User: The target is the bacterial S23 ribosomal protein, and the binder is a nanobody, with each chain numbered sequentially.

Target: MMNKEPAKSFTDLLVWQKAHQFVLLAYRFSGNFPSAEIYGLTSQLRRAAVSIPANISEGFKRKGLADKVRLLNIAQGSLEECRYYLILAQDLGYGDSTTLMLHLEDTSKLLESYTKAIQQKLNS

Starting binder: DVQLVESGGGLVQPGGSLRLSCAASGFTFSSYYMGWFRQAPGKEREFIGGIFGDGSFPYYAVSVKGRFTISRDNSKNTLYLQMNSLRPEDTAVYYCAALNEYGVSIRSGFDYWGQGTLVTVSS

Predicted starting complex, target first:
Amino acid sequence: MMNKEPAKSFTDLLVWQKAHQFVLLAYRFSGNFPSAEIYGLTSQLRRAAVSIPANISEGFKRKGLADKVRLLNIAQGSLEECRYYLILAQDLGYGDSTTLMLHLEDTSKLLESYTKAIQQKLNS
Amino acid sequence: DVQLVESGGGLVQPGGSLRLSCAASGFTFSSYYMGWFRQAPGKEREFIGGIFGDGSFPYYAVSVKGRFTISRDNSKNTLYLQMNSLRPEDTAVYYCAALNEYGVSIRSGFDYWGQGTLVTVSS
């Protein structure tokens, strides 16, 4: 049985792995948007999606637990931005966002779980 | 009653292939992140890869990336490890393990473990 130990890299974090998967799927999904959206919704969705694992990665090496939580809250904000862009893309008829939305929901739950683990340490 | 039972281990020559299975019961298989670990004689147990409940985007340790493939069949409650291009250093007892899908990291401790299956890579 593997000894229980702290994560050694942000890639050990389940939330990061799921967020990275979401980014890859978001790039594929937005690749089907009309070319007129290259500097519009395509760019906006990709920026917001990348921000999720980027903020998780940035927070991983921060020494202060409160600062880690602040960065994870920013990641959650970017996640909600993505939710809006997926709703918008579907309403505009650019694609069916149902599957990608399920991946986003899983990422959201993992982010809440990780944030709660950090907050429990901060409040103890 | 949770059970994870590995099978498919055996003796194989270097460069060969082997497919391991892990039959799961007693829990909602599709709700668990599943991992493969191995332990060579005299060494610490090593995480070699894992896969989310929906089967997408498996993660691999550097030591096996490109040679091993993890997959799952949720309709059969079974986790698989396809091992290709096997080397003598792959000789180990291989374990499957289950982690709640909303766990924090692969290093935080898995909830359930199998008893292991031996893989020997030797001339």

Model: All structures and binding effects discussed here are predicted by computation rather than measured in a laboratory.

User: I'd welcome your opinion on whether glutamine in place of Phe52 pushes the binder's affinity up or down.

Model: Down, and sharply, in the prediction. Phe52, in the binder's CDR2 loop, rests against target Leu14, Gln17 and Lys18. With glutamine, no reliable bound pose emerges, which suggests that this helical patch needs a nonpolar ring more than a flexible amide.

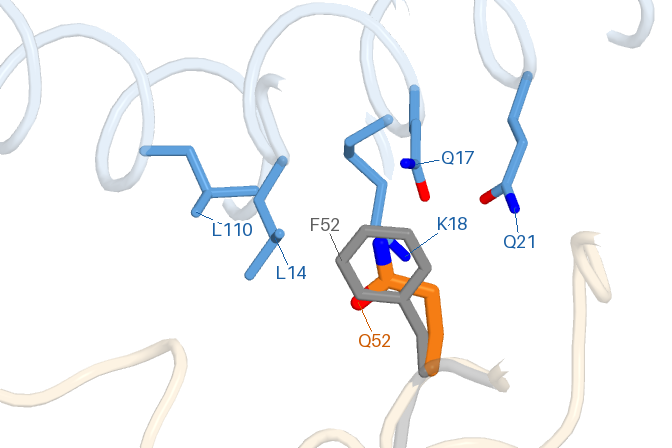
Glutamine (orange) in place of Phe52 (gray), overlaid on the parent pose, with target Leu14, Gln17 and Lys18 in blue. Here and below, any dashes link polar atoms that lie close in one sampled model; the discussion ignores those that don't recur across predictions.

User: Would tyrosine in place of Phe52 likely compromise the binder's hold on the target?

Model: Yes, likely compromising it severely. Tyrosine keeps the ring that meets target Leu14, Gln17 and Lys18, yet the binder's placement becomes uncertain. The site may have no comfortable room for the added polar hydroxyl.

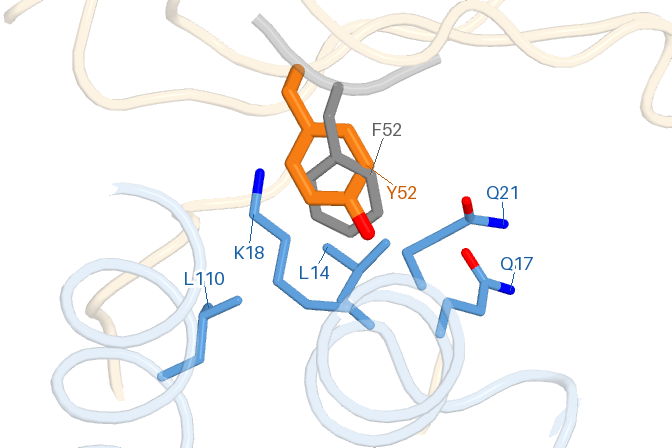
Tyrosine in place of Phe52, with target Leu14, Gln17, Lys18 and Leu110.

User: Does the candidate with arginine in place of both Tyr33 and Ser108 bind more tightly than the parent sequence?

Model: No, it is predicted to bind far less tightly. Tyr33 in CDR1 touches target Leu14 and hydrogen-bonds to Gln17, while Ser108 in CDR3 only grazes target Lys4 and Glu5. The candidate has no dependable pose. Losing the tyrosine is a plausible cause, but the two edits cannot be separated.

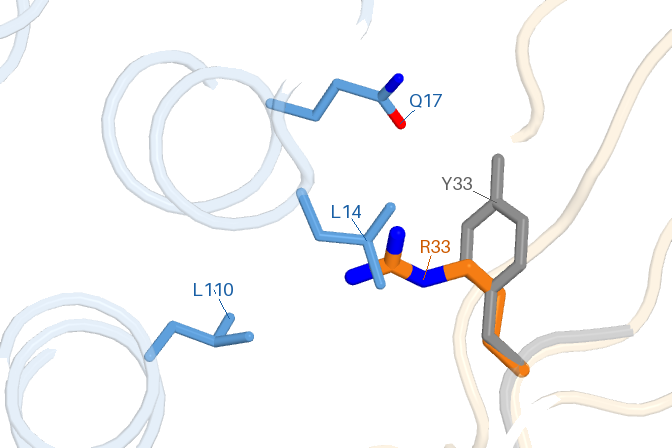
Arginine in place of Tyr33, overlaid on the parent pose, with target Leu14, Gln17 and Leu110.

User: Predict the direction in which valine in place of Arg107 shifts affinity.

Model: Downward; affinity likely drops. Arg107 in CDR3 lies along the target loop from Glu5 to Lys8, bonds backbone to backbone with Glu5, and forms a salt bridge with Asp12. Valine lacks that reach and charge, which may explain why no convincing complex is found.

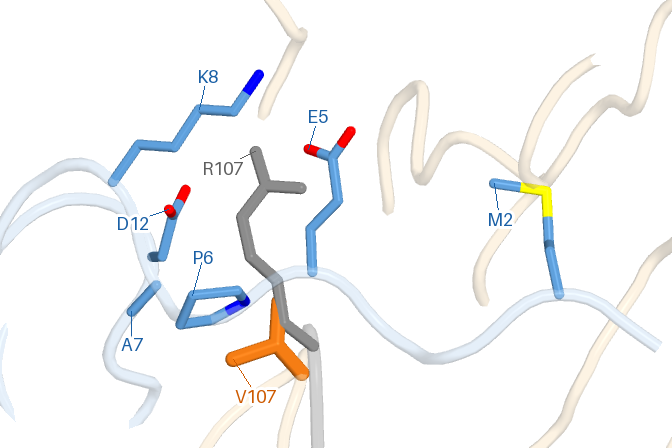
Valine in place of Arg107, with target Glu5 through Lys8 and Asp12.

User: What's the verdict on arginine in place of Glu101?

Model: Favourable: predicted binding improves greatly. Glu101 in CDR3 only brushes target Leu14 and Leu110, whereas arginine forms a salt bridge with target Asp106. A long, positive side chain appears to suit this acidic spot much better than a negative one. This candidate becomes the parent sequence.

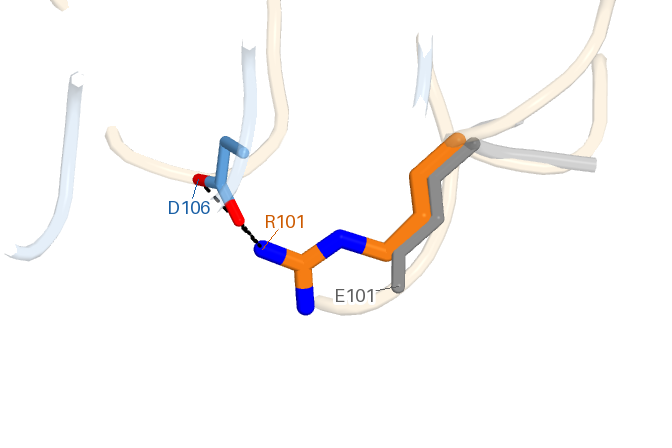
Arginine in place of Glu101, with target Asp106.

User: Relative to the parent sequence, would tryptophan in place of Arg107 be expected to raise or lower binding?

Model: Lower it, most likely by a lot. Tryptophan touches and hydrogen-bonds to target Asp12, but gives up the salt bridge and the contacts from Glu5 to Lys8. Binder Ser56 also loses its backbone hydrogen bond to target Gln21. Removing a positive charge near target Lys8 apparently cannot repay those losses.

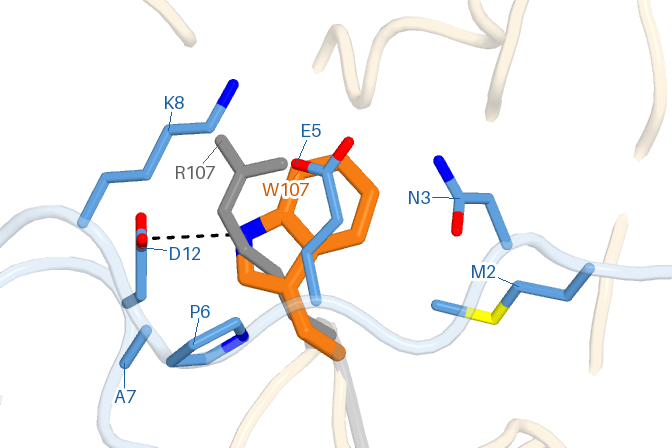
Tryptophan in place of Arg107, with target Glu5 through Lys8 and Asp12.

User: In your opinion, does glycine in place of Val104 push affinity up or down?

Model: Down, with a large predicted loss. Val104 in CDR3 sits against target Tyr114 and pairs its backbone with that of target Leu14. With glycine, the binder cannot be placed reliably. Removing the side chain probably sacrifices nonpolar packing and loosens the loop that presents the backbone bond.

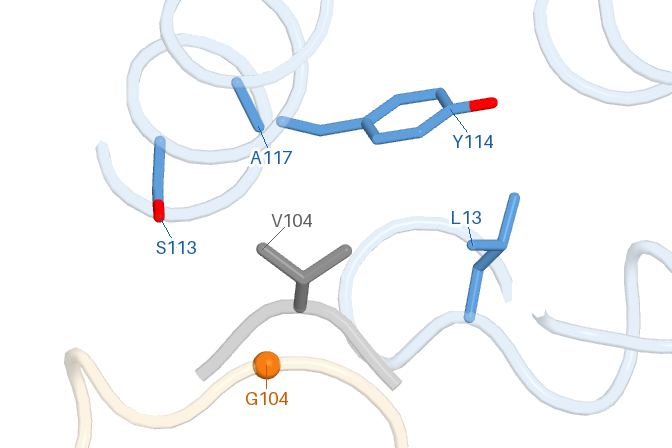
Glycine in place of Val104, overlaid on the parent pose, with target Leu13, Ser113, Tyr114 and Ala117.

User: Would lysine in place of Ser105 likely compromise the binder's hold?

Model: Yes, likely weakening it greatly. This small CDR3 serine tucks against target Asp12 and Leu13. Lysine might seem a good partner for the aspartate, but it yields no trustworthy pose, perhaps because it is too long for the space.

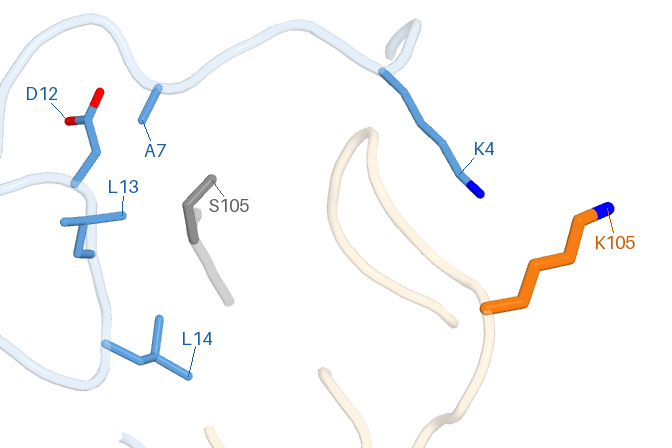
Lysine in place of Ser105, overlaid on the parent pose, with target Asp12, Leu13 and Leu14.

User: Does the candidate with histidine in place of Tyr102 bind more tightly than the parent sequence?

Model: No, much less tightly, as modelled. Tyr102 in CDR3 lies against target Lys109 and Leu110, hydrogen-bonds to Asp106, and makes a backbone hydrogen bond to Ser113. Histidine merely skims target Ser113, and binder Phe57 loses contact with target Leu24. The smaller ring seems unable to span this stretch of helix.

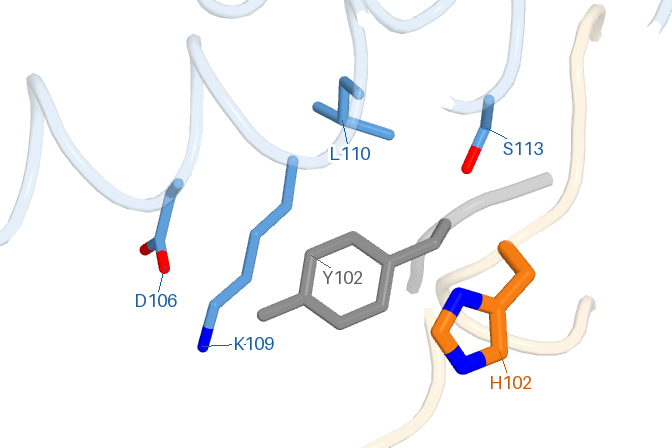
Histidine in place of Tyr102, with target Asp106, Lys109, Leu110 and Ser113.

User: Predict which way valine in place of Gly103 shifts affinity.

Model: Downward; affinity likely drops steeply. Gly103 in CDR3 hardly meets target Leu14 and Leu110, yet valine leaves the bound arrangement unresolved. The loop may need a backbone shape that glycine adopts easily, or lack room for a branched side chain.

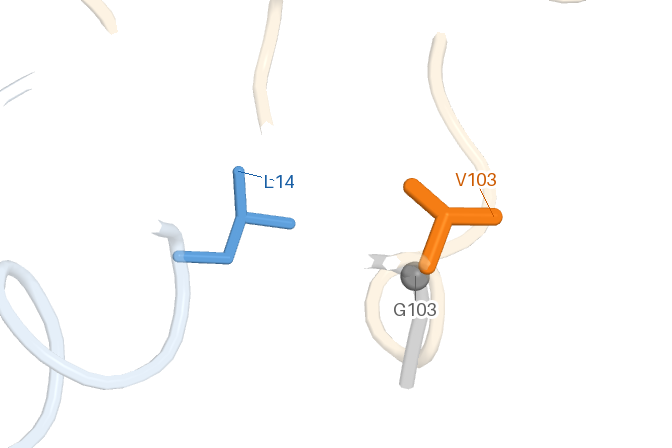
Valine in place of Gly103, with target Leu14.

User: What's the verdict on asparagine in place of Tyr59 together with lysine in place of Val104?

Model: Unfavourable, with far weaker predicted binding. Tyr59 in CDR2 contacts target Thr11 and Gln17, hydrogen-bonding to the threonine, while binder Val104 meets target Tyr114. No credible pose remains. Shrinking the tyrosine, putting a charge at a nonpolar contact, or both could be responsible.

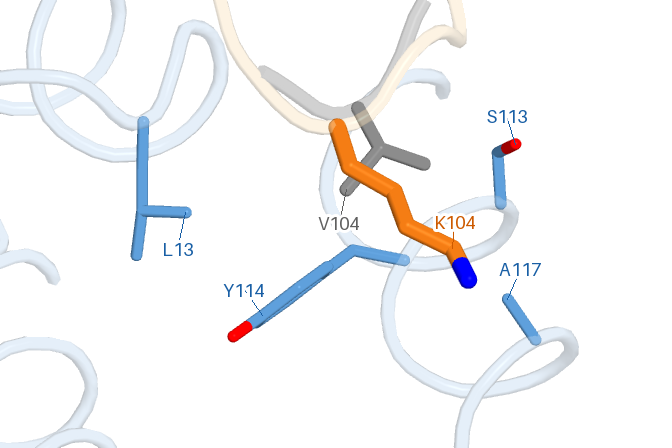
Lysine in place of Val104, with target Leu13, Ser113, Tyr114 and Ala117.

User: Relative to the parent sequence, would isoleucine in place of both Phe57 and Val104 be expected to raise or lower binding?

Model: Raise it, most likely. Phe57 in CDR2 touches target Gln21, Leu24 and Leu25; isoleucine keeps Leu24 and makes a backbone hydrogen bond to Gln21. Binder Ile104 retains the contacts with target Leu14 and Tyr114 and also reaches Ser113 and Ala117.

Meanwhile, binder Ser56 loses its backbone bond to target Gln21, and binder Arg101 its salt bridge. Fuller packing may outweigh these losses, though neither edit can be credited alone. Both enter the parent sequence.

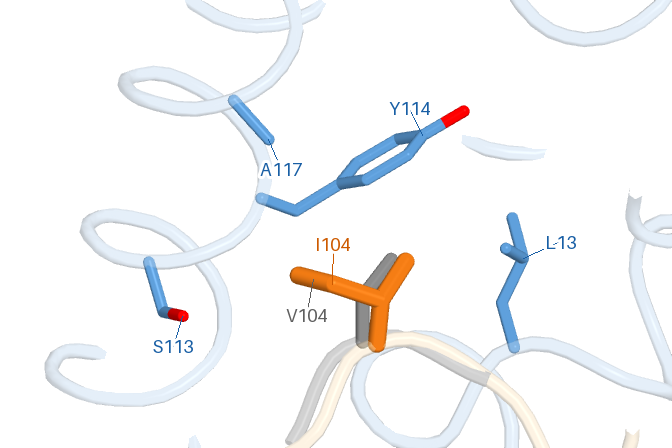
Isoleucine in place of Val104, with target Leu13, Ser113, Tyr114 and Ala117.

User: I'd welcome your opinion on whether proline in place of Gly53 pushes affinity up or down.

Model: Up, according to the prediction. Neither residue at this CDR2 position keeps steady contact with the target. However, neighbouring binder Asp54 now rests against target His103, and binder Arg101 regains its salt bridge with target Asp106. Proline may stiffen the loop in a useful shape. The edit is carried forward.

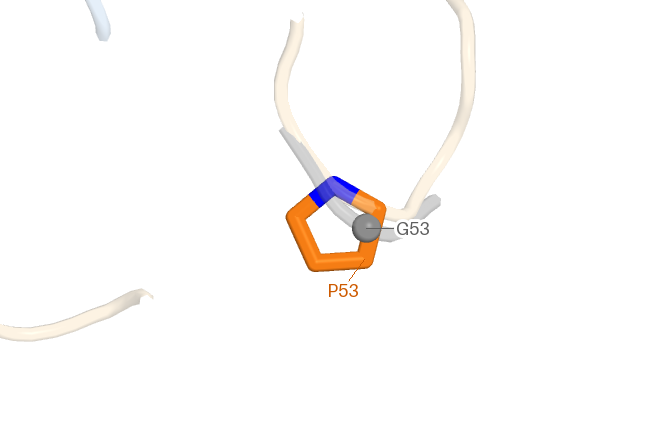
Proline in place of Gly53, with no target residue near enough to draw.

User: Would histidine in place of Ile106 likely compromise the binder's hold?

Model: Yes, likely compromising it badly. Ile106 in CDR3 lies against target Asp12, and their backbones hydrogen-bond. Histidine keeps both interactions and adds another hydrogen bond to that aspartate, while binder Asp54 loses its packing against target His103. These contacts do not readily explain so large a drop.

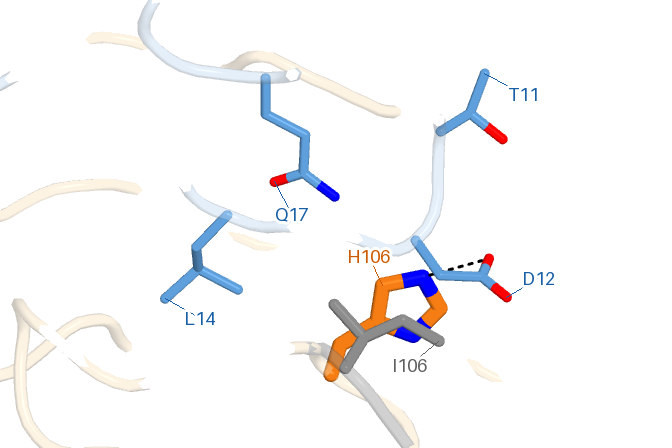
Histidine in place of Ile106, with target Thr11, Asp12, Leu14 and Gln17.

User: Does the candidate with serine in place of Phe110 bind more tightly than the parent sequence?

Model: No, the computed binding is far weaker. Binder Phe110 has no lasting contact with the target, yet with serine the complex is poorly defined. The ring may support CDR3 from within the nanobody.

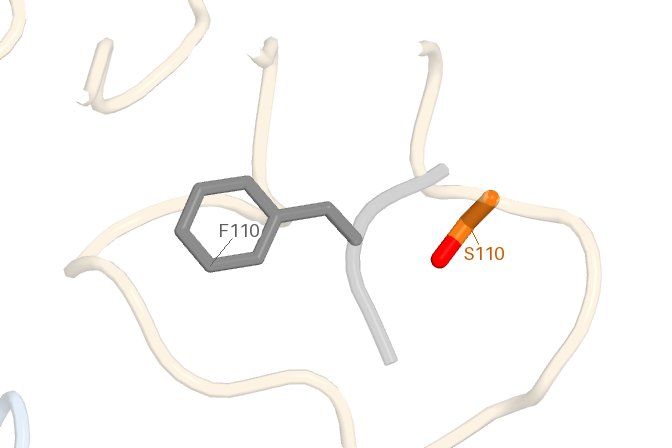
Serine in place of Phe110, overlaid on the parent pose, with no target residue near enough to draw.

User: Predict how affinity shifts with leucine in place of Arg107 and tyrosine in place of Phe110.

Model: Downward; affinity likely falls a long way. Leucine touches target Lys8 and Asp12 but loses the salt bridge and the backbone bond to Glu5. Binder Tyr110, like the phenylalanine, makes no steady target contact.

Binder Ser105 and Ile106 gain contacts with target Ala7 and Leu14, respectively. However, binder Tyr33 loses its hydrogen bond to target Gln17, and binder Phe52 and Asp54 stop packing against target Leu110 and His103. Losing the arginine fits the other results at that position, although the tyrosine may contribute.

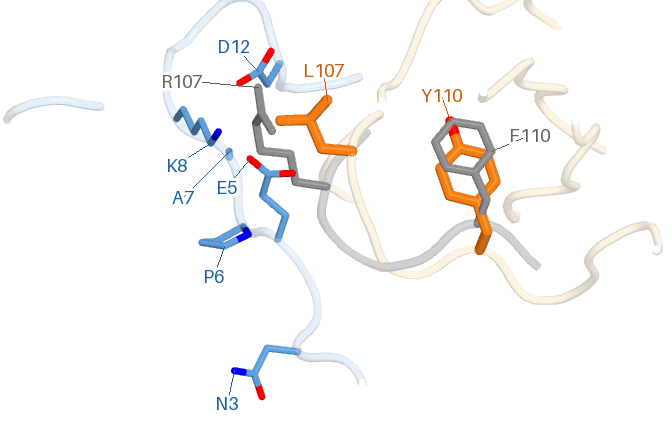
Leucine in place of Arg107 and tyrosine in place of Phe110, with target Glu5 through Lys8 and Asp12.

User: What's the verdict on serine in place of Asp54?

Model: Neutral. Predicted binding is about unchanged. Asp54 in CDR2 forms a salt bridge with target Lys18 and a hydrogen bond with His103, but sits near the target's negative Asp106. Serine only grazes target Lys18, Gln21 and His103, and binder Ser56 loses a hydrogen bond to target Gln21. Relief from repulsion may offset the lost attractions. The parent sequence keeps aspartate.

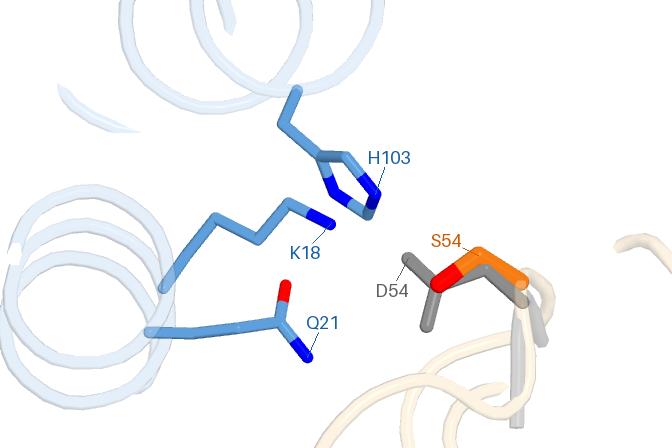
Serine in place of Asp54, with target Lys18, Gln21 and His103.

User: Which candidate ranks highest overall?

Model: The one with proline in place of Gly53, arginine in place of Glu101, and isoleucine in place of both Phe57 and Val104. Its predicted binding is far better than the starting binder's, and its interface is modelled with confidence.

Its sequence: DVQLVESGGGLVQPGGSLRLSCAASGFTFSSYYMGWFRQAPGKEREFIGGIFPDGSIPYYAVSVKGRFTISRDNSKNTLYLQMNSLRPEDTAVYYCAALNRYGISIRSGFDYWGQGTLVTVSS

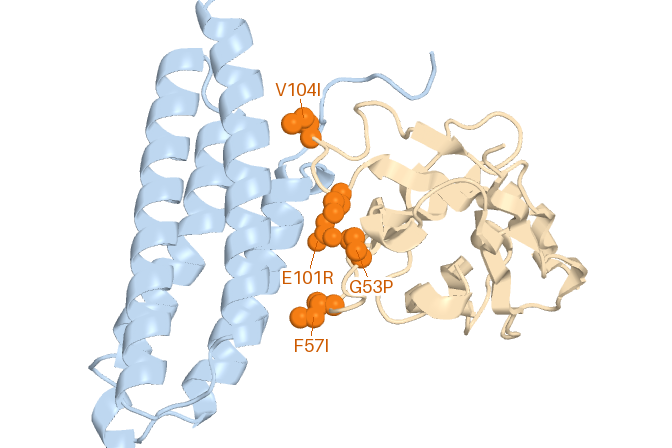
The whole final complex, with the target pale blue, the binder pale orange, and side chains that differ from the start as orange spheres.

User: What does this target want from a binder?

Model: The predictions favour a CDR3 that pairs its backbone with target Glu5, Asp12 and Leu14, and offers arginines at binder positions 101 and 107 to target Asp106 and Asp12. They also favour binder Tyr102 along the helix bearing target Lys109 and Leu110, and binder Phe52 against target Leu14, Gln17 and Lys18.

Binder position 104 suits a branched, nonpolar side chain against target Tyr114, with isoleucines at 57 and 104 favoured as a pair. Binder Tyr33 and Tyr59 both meet target Gln17 and seem worth keeping, although neither is edited alone. Loop shape appears to benefit from binder Pro53, Gly103 and Phe110, while position 54 accepts aspartate or serine.

In the binder, the predictions argue against adding polarity at 52, adding bulk at 103 or 105, shrinking 102, 104 or 110, putting histidine in place of Ile106, and trading Arg107 for a hydrophobic side chain.